Side-chain substitutions in an antibody Fv against a CdiA-CT protein

The starting design is an antibody Fv that sits across a helical stretch and a neighbouring loop of its target, a bacterial CdiA-CT RNase A domain-containing protein. None of these binders has been made or assayed; all structures and outcomes are computed.

Target sequence: MTAPSVRARADRAATYPDRETEQWATRQVVTLNEQVIHRWLAQSTRRRLVVEATWPSRPEPVGTVLTFGMMLTGQPPVPVRGARVVLLRDPPGDAGPYGFTVHASFPVHL

Starting design: VH: QVQLVQSGAEVKKPGASVKVSCKASGYTVANKLMHWVRQAPGQGLEWMGYINTKNGKAKYNEKFKGKATMTSDTSASTAYMELSSLRSDDTAVYYCARPRLLRKVFAYWGQGTTVTVSS VL: DIVMTQSPSTLSASVGDRVTITCKASQSIGLNLAWYQQKPGKAPKLLISDASILQSGVPSRFSGSGSGTEFTLTISSLQPDDFATYFCQQDRREPLTFGQGTKLEIK

Backbone model:
């Protein structure tokens, strides 16, 4: 993605300002949860893992969130300093270097 | 925690070859990439390439193609780097290193293997 | 290849000093910049990733800043344990490249 990245759900939209911020946040969430990810891959059969992080002291927010209720009342998107990443376990026999792929990454209010 | 333990120091003559080993131990680590970095005496760090220990495929910095051959033995949790046709300017400390997930920054390093090439 | 250039090559300082080390990239690397500390006879230790993100267990007196082509590592109050050589490294593009190093010596 080379422009602002938007994740929309029935009840909200979450937007990174650019691809660089999305990649940064995704990498940070994965790094900060490295032990949890390793345990999930080694000790679980679950296909999905959800991991999160926040950066309360970051100079800039990582993105914005706009809920459906906020939209109905005319509120602007809220800047947020957290992100959520959804990982999917690679199929058996896949040659990928990590054992998982990033399925989704989006800013979140934590 | 991941630990990387390398084989001991080697002294070689010009024209010989050397094979350095790097054994991973500790908790299982999902990242299968093992990188190699060299440091000549009094010099900076040079990235040499990596091997994917899951499928045995290596990618080399162009500078070291033909000099270095990277292999792995998954059953022994060990990566190898062989240096061929050694010359005095191959004298260096050789490190194995493992990056963080999704990154190419090295949180885990072996202790280094000193290879000395002298006549 | 992306060339990483550090300055100064050698820095003399006293315990308690504030020191700053600079790293310049030959082309933009965004935030893809790491800092390492290396003591004689030891492997490098990762201090900072993504220009400013302090690694676990690294003292808060270390900080990093910058983006694009210019980056700094700052030690706010130098401790005896901090005398070492420091390297920057970019992970934007292969081949991965390191700065030539900055040796921080006791004055």
């Amino acid at each position: 993605m080379t422009a602002p990245s938007v994740r929309a759900r029935a009840d909200r939209a979450a937007t990174y300002p650019d691809r660089e911020t999305e990649q940064w946040a995704t990498r940070q969430v994965v790094t900060l949860n490295e032990q949890v990810i390793h345990r999930w891959l080694a000790q679980s059969t679950r296909r999905r893992l959800v991991v999160e992080a926040t950066w309360p002291s970051r100079p800039e927010p990582v993105g914005t969130v706009l809920t459906f209720g906020m939209m109905l009342t005319g509120q602007p998107p809220v800047p947020v300093r957290g992100a959520r990443v959804v990982l999917l376990r690679d199929p058996p026999g896949d040659a990928g270097p990590y054992g998982f792929t990033v399925h989704a990454s989006f800013p979140v209010h934590l | 925690q991941v630990q990387l333990v390398q084989s001991g120091a080697e002294v070689k003559k010009p024209g010989a070859s050397v094979k350095v080993s790097c054994k991973a131990s500790g908790y299982t680590v999902a990242n299968k990439l093992m990188h190699w970095v060299r440091q000549a005496p009094g010099q900076g760090l040079e990235w040499m390439g990596y091997i994917n220990t899951k499928n045995g495929k290596a990618k080399y910095n162009e500078k070291f193609k033909g000099k270095a051959t990277m292999t792995s033995d998954t059953s022994a949790s060990t990566a190898y780097m062989e240096l061929s046709s050694l010359r005095s300017d191959d004298t260096a400390v050789y490190y194995c290193a493992r990056p963080r997930l999704l990154r190419k920054v090295f949180a885990y390093w072996g202790q280094g293997t000193t290879v000395t090439v002298s006549s | 290849d992306i060339v990483m250039t550090q300055s100064p090559s050698t820095l003399s300082a006293s315990v308690g000093d504030r020191v700053t080390i600079t790293c310049k990239a030959s082309q933009s690397i965004g935030l893809n910049l790491a800092w390492y500390q290396q003591k004689p006879g030891k492997a490098p230790k990762l201090l900072i990733s993504d220009a400013s993100i302090l690694q676990s267990g690294v003292p808060s007196r270390f900080s990093g800043s910058g983006s694009g082509t210019e980056f700094t590592l700052t030690i706010s109050s130098l401790q005896p344990d901090d005398f070492a050589t420091y390297f920057c490294q970019q992970d934007r593009r292969e081949p991965l490249t390191f700065g030539q190093g900055t040796k921080l010596e006791i004055k």

Numbering is sequential along each chain. Binder residues carry the label VH or VL, and unlabelled residues belong to the target.

The first two VH binding loops meet the target loop from Asp94 to Tyr98. In the third, VH Leu101 and VH Leu102 rest on a hydrophobic patch around Val30, Tyr98 and Phe100, while VH Arg100 forms a salt bridge with Glu34. VL covers the helical surface bearing Glu20, Trp24, Arg27 and Gln28.

The model says VH Lys32→Arg strengthens the interface with the target. The lysine lies against Pro97, and their backbones share a hydrogen bond. Arginine keeps both contacts and adds hydrogen bonds to the backbone of Asp94 and Gly96, probably because its broad guanidinium group can reach several carbonyls at once. VH Tyr27 also settles against His38. This variant becomes the running best.

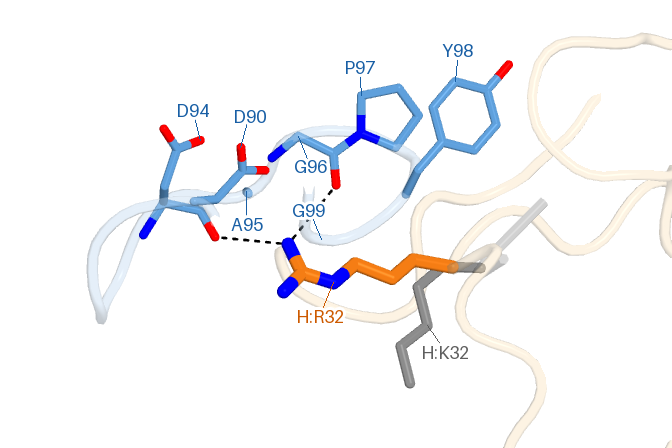
VH Lys32→Arg beside target Asp94, Gly96 and Pro97, with the old side chain gray, the new one orange and target residues blue. Here and below, any dashes link polar atoms that lie close in one sampled model; the description keeps to bonds found in a majority of the models.

The predicted interaction made by the VH Asn55→Ser variant keeps roughly the strength of the running best. Asparagine rests on Ala95, which the shorter serine only grazes. Hydrogen bonds appear from VH Lys54 to Asp94 and from VH Leu102 to Tyr98, while that from VL Asn32 to Arg27 disappears. The changes may offset one another, and the asparagine stays.

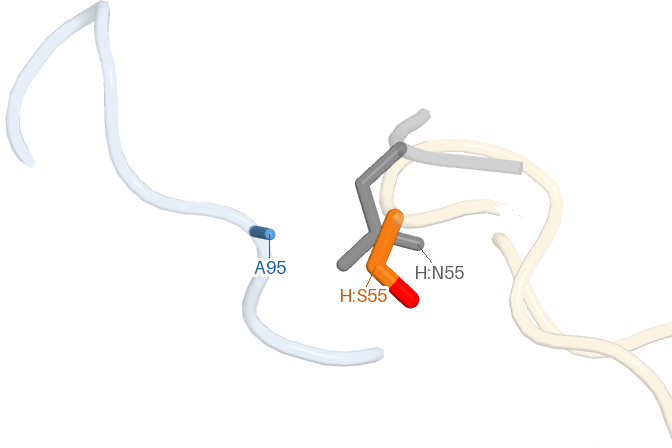
VH Asn55→Ser beside target Ala95.

Think of VH Tyr27→Gln as a neutral substitution for predicted binding. The tyrosine leans on His38, whereas glutamine finds no lasting partner, which suggests that this ring contact contributes little. The running best is unchanged.

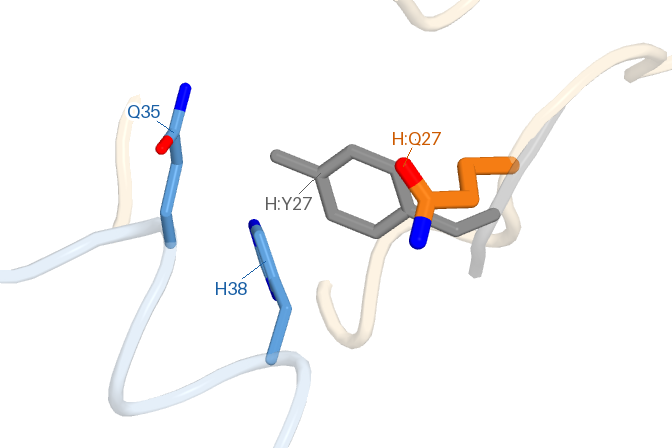
VH Tyr27→Gln with target Gln35 and His38.

The variant combining VH Val29→Ser and VH Leu102→Val comes down to this: it is predicted to bind far worse. VH Val29 has no stable target contact, but VH Leu102 nestles among Val30, Tyr98, Phe100 and the target's own Val102. The variant cannot be placed reliably on the target, so its contacts are unknown. Lost hydrophobic packing is plausible, though this pair alone cannot assign the blame. Neither substitution is kept.

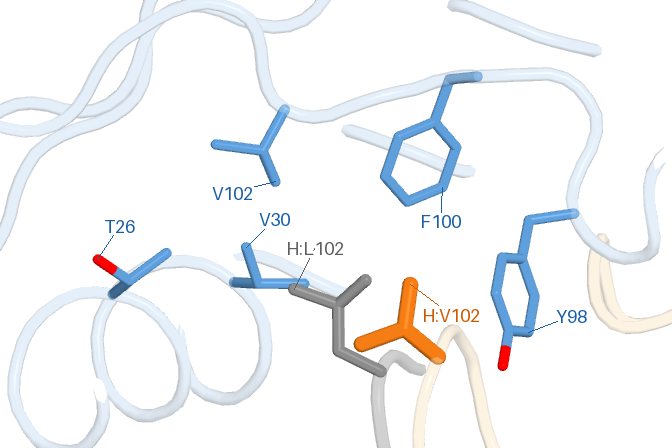
VH Leu102→Val with target Val30, Tyr98, Phe100 and Val102.

Judged against the running best, the variant with VH Lys54→Tyr and VH Leu101→Asn has a far looser predicted hold. The lysine touches Ala95, while the leucine lies against Val30, Glu34, Ile37, His38, Tyr98 and Phe100. No dependable bound structure emerges. Burying a polar amide in a largely nonpolar site is probably costly, but the tyrosine may also contribute, and both are discarded.

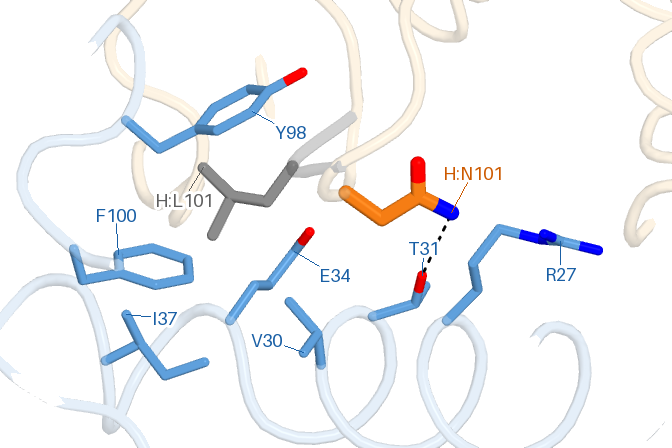
VH Leu101→Asn among target Val30, Glu34, Ile37, Tyr98 and Phe100.

The model says VH Leu102→Val on its own greatly weakens the interface, again leaving the binding position uncertain. This substitution is therefore damaging even without VH Val29→Ser. Valine is hydrophobic too, but it is shorter and branches nearer the backbone, so it probably cannot fill the space between Val30 and the aromatic rings. Leucine stays.

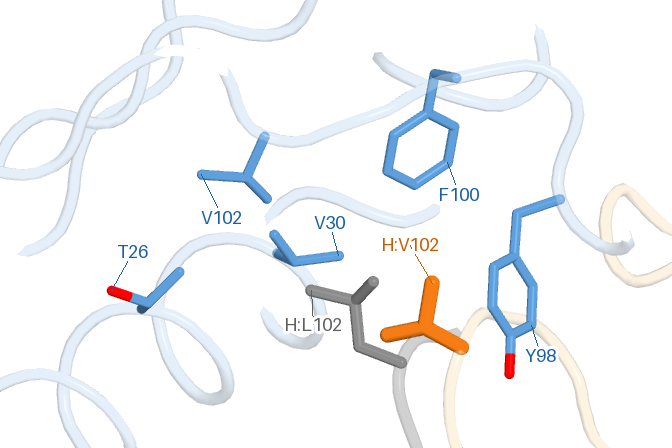
VH Leu102→Val near target Thr26, Val30, Tyr98 and Phe100.

With VH Ala30→Val and VH Arg103→Gly, the computed interaction loses strength against the running best. Valine, like alanine, only brushes the surface around His38. Glycine removes a positive charge close to Arg27, which now pairs with VL Asp50 and VL Asp91, but it also gives up packing against that residue. VH Leu101 loses Tyr98, and VL Asn32 switches its hydrogen bond from Arg27 to Gln23. Lost packing and a more flexible loop may outweigh the new salt bridges, though the two substitutions are not separated. Both are dropped.

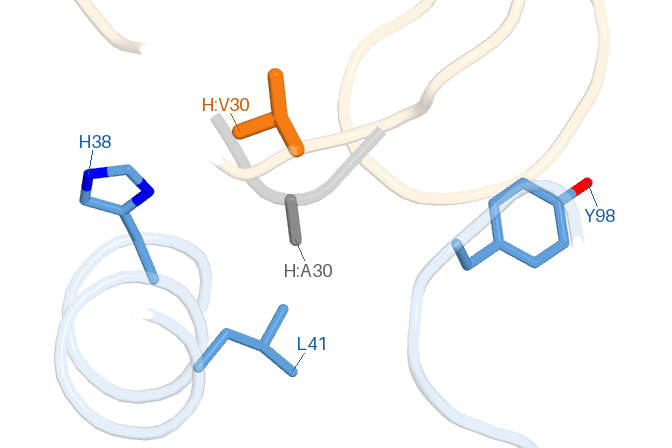
VH Ala30→Val with target His38, Leu41 and Tyr98.

Think of VH Asn55→Asp with VH Leu102→Asp as a large downgrade to predicted binding. The original residues contact Ala95 and the hydrophobic patch respectively, and the variant yields no trustworthy complex. A carboxylate is costly to strip of water, so replacing the leucine is the likelier cause, although the other aspartate may matter too. Neither is carried forward.

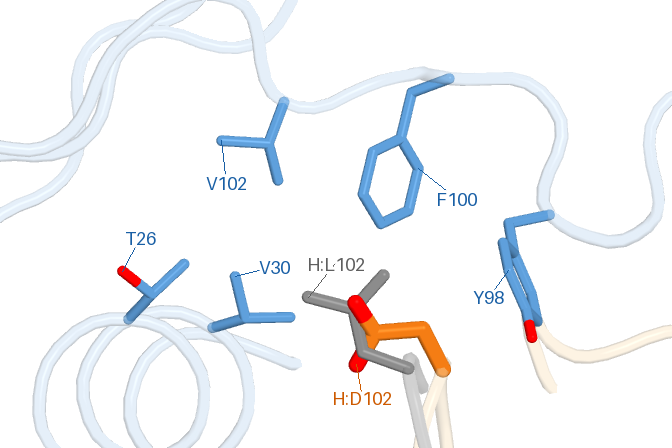
VH Leu102→Asp with target Val30, Tyr98, Phe100 and Val102.

For VH Arg32→Phe, the prediction is this: the variant binds the target far worse. Its placement is too uncertain to read contacts from, but a phenyl ring cannot donate the hydrogen bonds that arginine gives to Asp94 and Gly96. Bulk alone seems not to satisfy this loop, and arginine is retained.

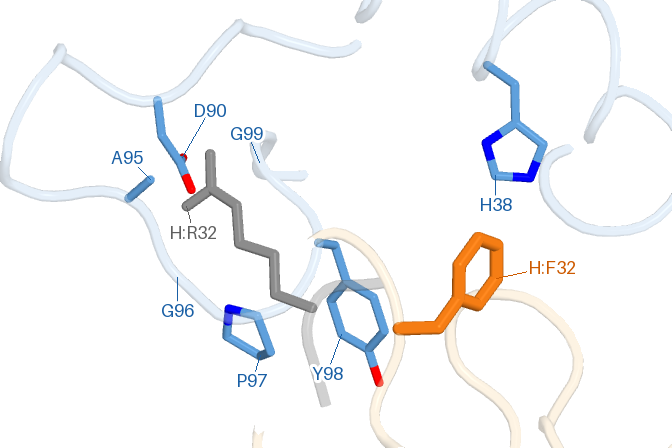
VH Arg32→Phe beside target Ala95, Gly96 and Pro97.

Judged against the running best, the VH Arg100→Thr variant's modelled hold is much looser. Arginine lies along Thr31 and pairs with Glu34, whereas the short, neutral threonine scarcely reaches Glu34 or Tyr98. The backbone hydrogen bond between VH Arg32 and Pro97 also goes, so the salt bridge may help to seat the wider interface. The substitution is rejected.

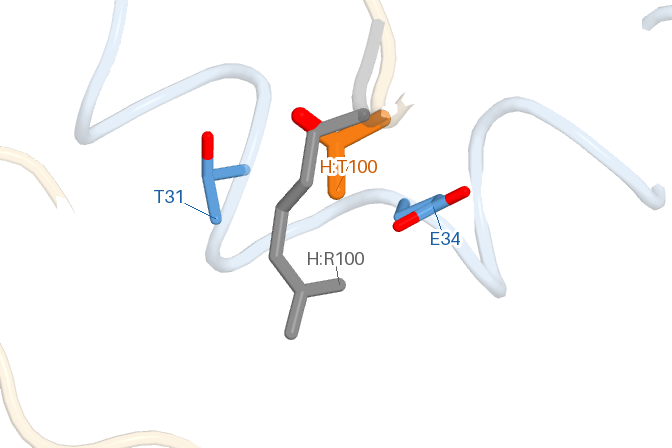
VH Arg100→Thr with target Thr31 and Glu34.

The model says VH Ala30→Met together with VH Arg32→Gln weakens the interface. Methionine reaches Leu41, and glutamine preserves the Pro97 contacts, but the hydrogen bonds to Asp94 and Gly96 vanish. VH Asn52, VH Lys54 and VH Asn55 all let go of Ala95. The added nonpolar contact apparently cannot repay a looser grip on the target loop, and the running best stands.

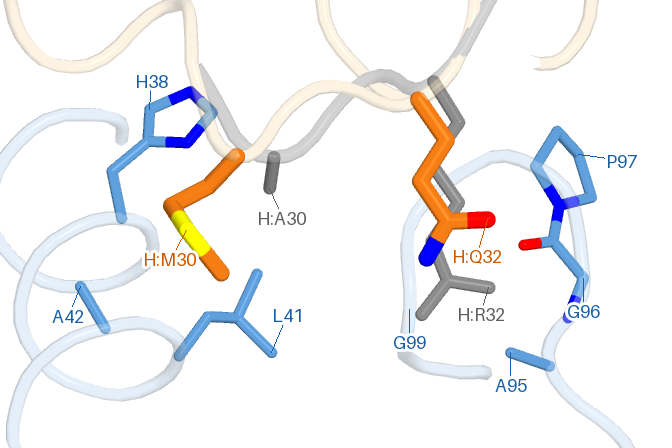
VH Ala30→Met and VH Arg32→Gln with target His38, Leu41, Gly96 and Pro97.

The predicted interaction made by the VH Asn52→Asp variant loses a great deal of strength against the running best. Asparagine hydrogen-bonds to the backbone of Ala95, while aspartate makes no persistent contact. VH Lys54 and VH Asn55 also lose Ala95, and VH Arg32 loses Asp94. Although similar in shape, aspartate lacks the amide's hydrogen-bond donor and brings negative charge toward a loop containing Asp94, either of which could explain the result. Asparagine stays.

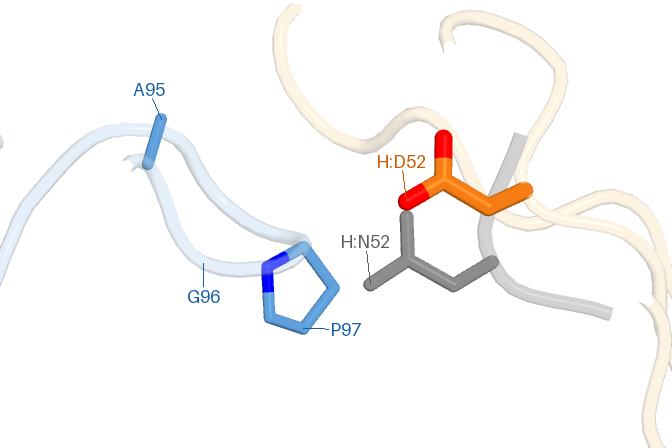
VH Asn52→Asp beside target Ala95, Gly96 and Pro97.

Think of VL Ile53→Met as neutral for computed binding. Isoleucine sits against Trp24 and Gln28, and methionine against Gln28 and Thr31. This looks like an even trade of packing, and it is not adopted.

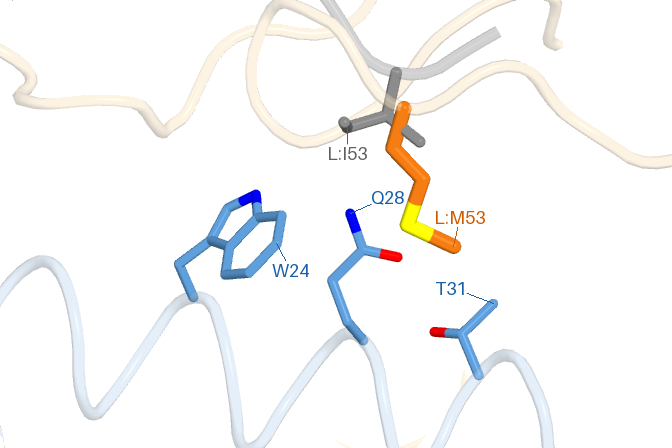
VL Ile53→Met with target Trp24, Gln28 and Thr31.

The VL Ile53→Ser variant comes down to this: it is expected to bind about as well as the running best. Serine exchanges the isoleucine's packing for a hydrogen bond to Gln28. Elsewhere, VL Arg92 regains a salt bridge with Glu20, and VL Asn32 loses its bond to Arg27. The position appears tolerant of polar and nonpolar side chains alike, and the running best is unchanged.

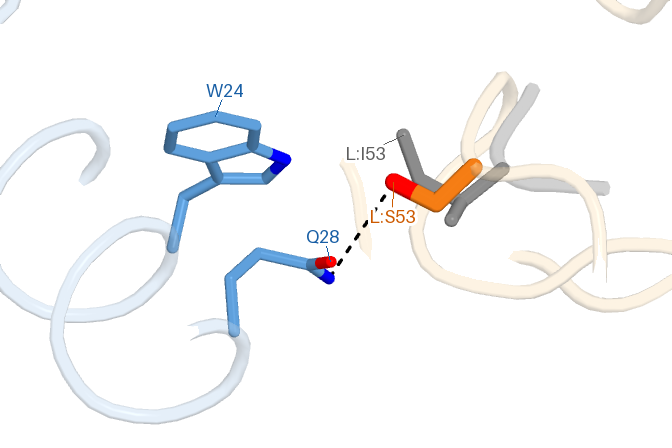
VL Ile53→Ser with target Trp24 and Gln28.

Judged against the running best, the VH Ala30→Pro variant's predicted hold is looser. Proline presses on His38 and Leu41, which alanine only skims, while the bond from VL Asn32 to Arg27 is lost. These contacts do not readily explain the decline, since neutral variants lose that bond too. Proline may constrain the binder loop unfavorably, and alanine is kept.

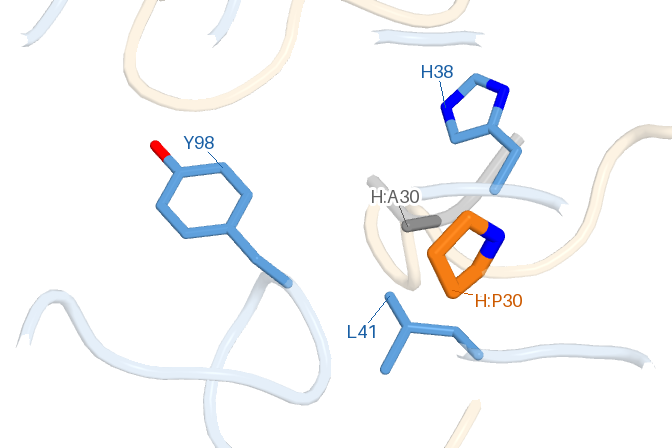
VH Ala30→Pro with target His38, Leu41 and Tyr98.

The model says VH Arg32→Gln combined with VL Asp50→Asn severely weakens the interface, with no reliable bound arrangement. In the running best, the arginine holds the target loop, and the aspartate touches Trp24 and hydrogen-bonds to Gln28. Shortening the former while removing a negative charge near Arg27 may disturb both sides of the site, in unknown proportions. Both substitutions are set aside.

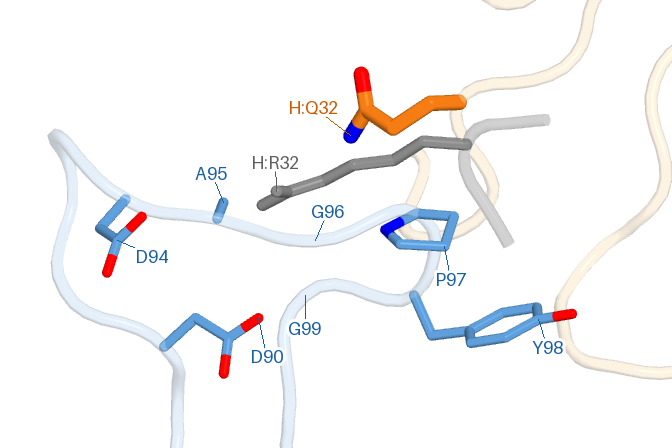
VH Arg32→Gln beside target Asp94, Gly96 and Pro97.

With VH Val29→Phe and VH Arg32→Lys, the modelled interaction loses much strength against the running best. Phenylalanine gains only a glancing contact with His38, and lysine retains just the backbone bond to Pro97. VH Asn52 and VH Asn55 lose Ala95, and VL Asp50 loses its bond to Gln28. Restoring lysine presumably undoes the earlier gain, and the bulky ring may add a further disturbance. Neither is kept.

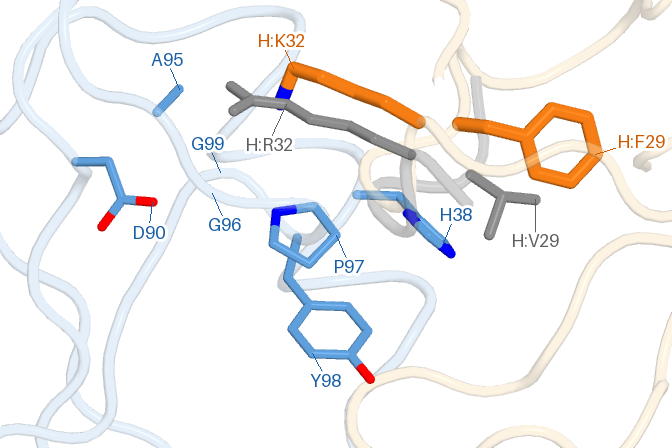
VH Val29→Phe and VH Arg32→Lys with target His38, Ala95 and Pro97.

Think of VH Arg103→Lys with VL Ile53→Val as an upgrade to predicted binding. The arginine holds its positive charge close to that of Arg27. Lysine still lies against Arg27, without that close approach of charges, and also touches Thr31 and hydrogen-bonds to Gln28. Valine keeps Trp24 but gives up Gln28. VL Asp50 forms a salt bridge with Arg27, and the VH Leu102 backbone bonds to Arg27 and Tyr98, although that leucine loses Phe100 and VL Asn32 loses Arg27. Reduced repulsion is a plausible explanation, but neither substitution is tested alone. Both are carried forward.

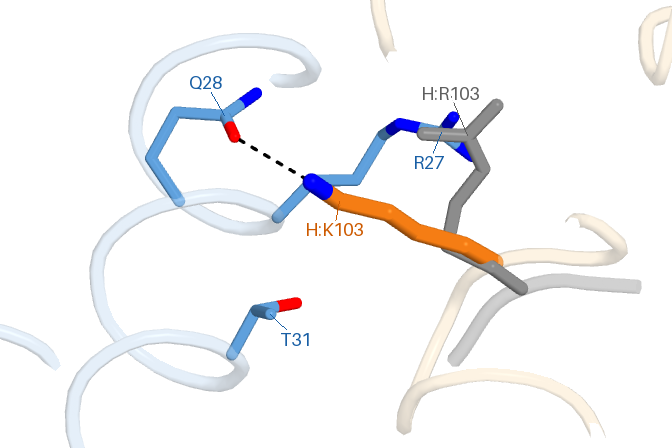
VH Arg103→Lys with target Arg27, Gln28 and Thr31.

The best design overall thus carries VH Lys32→Arg, VH Arg103→Lys and VL Ile53→Val. Its interface is modelled with confidence, and it is predicted to bind far better than the starting design.

Final design: VH: QVQLVQSGAEVKKPGASVKVSCKASGYTVANRLMHWVRQAPGQGLEWMGYINTKNGKAKYNEKFKGKATMTSDTSASTAYMELSSLRSDDTAVYYCARPRLLKKVFAYWGQGTTVTVSS VL: DIVMTQSPSTLSASVGDRVTITCKASQSIGLNLAWYQQKPGKAPKLLISDASVLQSGVPSRFSGSGSGTEFTLTISSLQPDDFATYFCQQDRREPLTFGQGTKLEIK

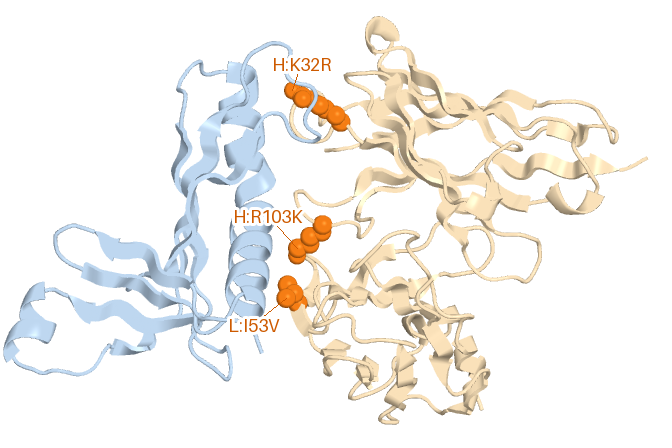
The whole final complex, with the target pale blue, the binder pale orange and side chains that differ from the start as orange spheres.

Against this target, the predictions favor hydrogen-bond donors facing the backbone from Asp94 to Pro97, namely arginine at VH 32 and asparagine at VH 52. They favor leucines at VH 101 and VH 102 on the patch around Val30 and Tyr98, with the more direct evidence for VH 102, and arginine at VH 100 opposite Glu34. Around Arg27, the preferred design combines lysine at VH 103 with aspartates at VL 50 and VL 91, while VH 27, VH 55 and VL 53 tolerate the changes tried. The predictions disfavor shortening the central leucines or making them polar, removing donors from the target loop, breaking the Glu34 salt bridge and placing proline at VH 30.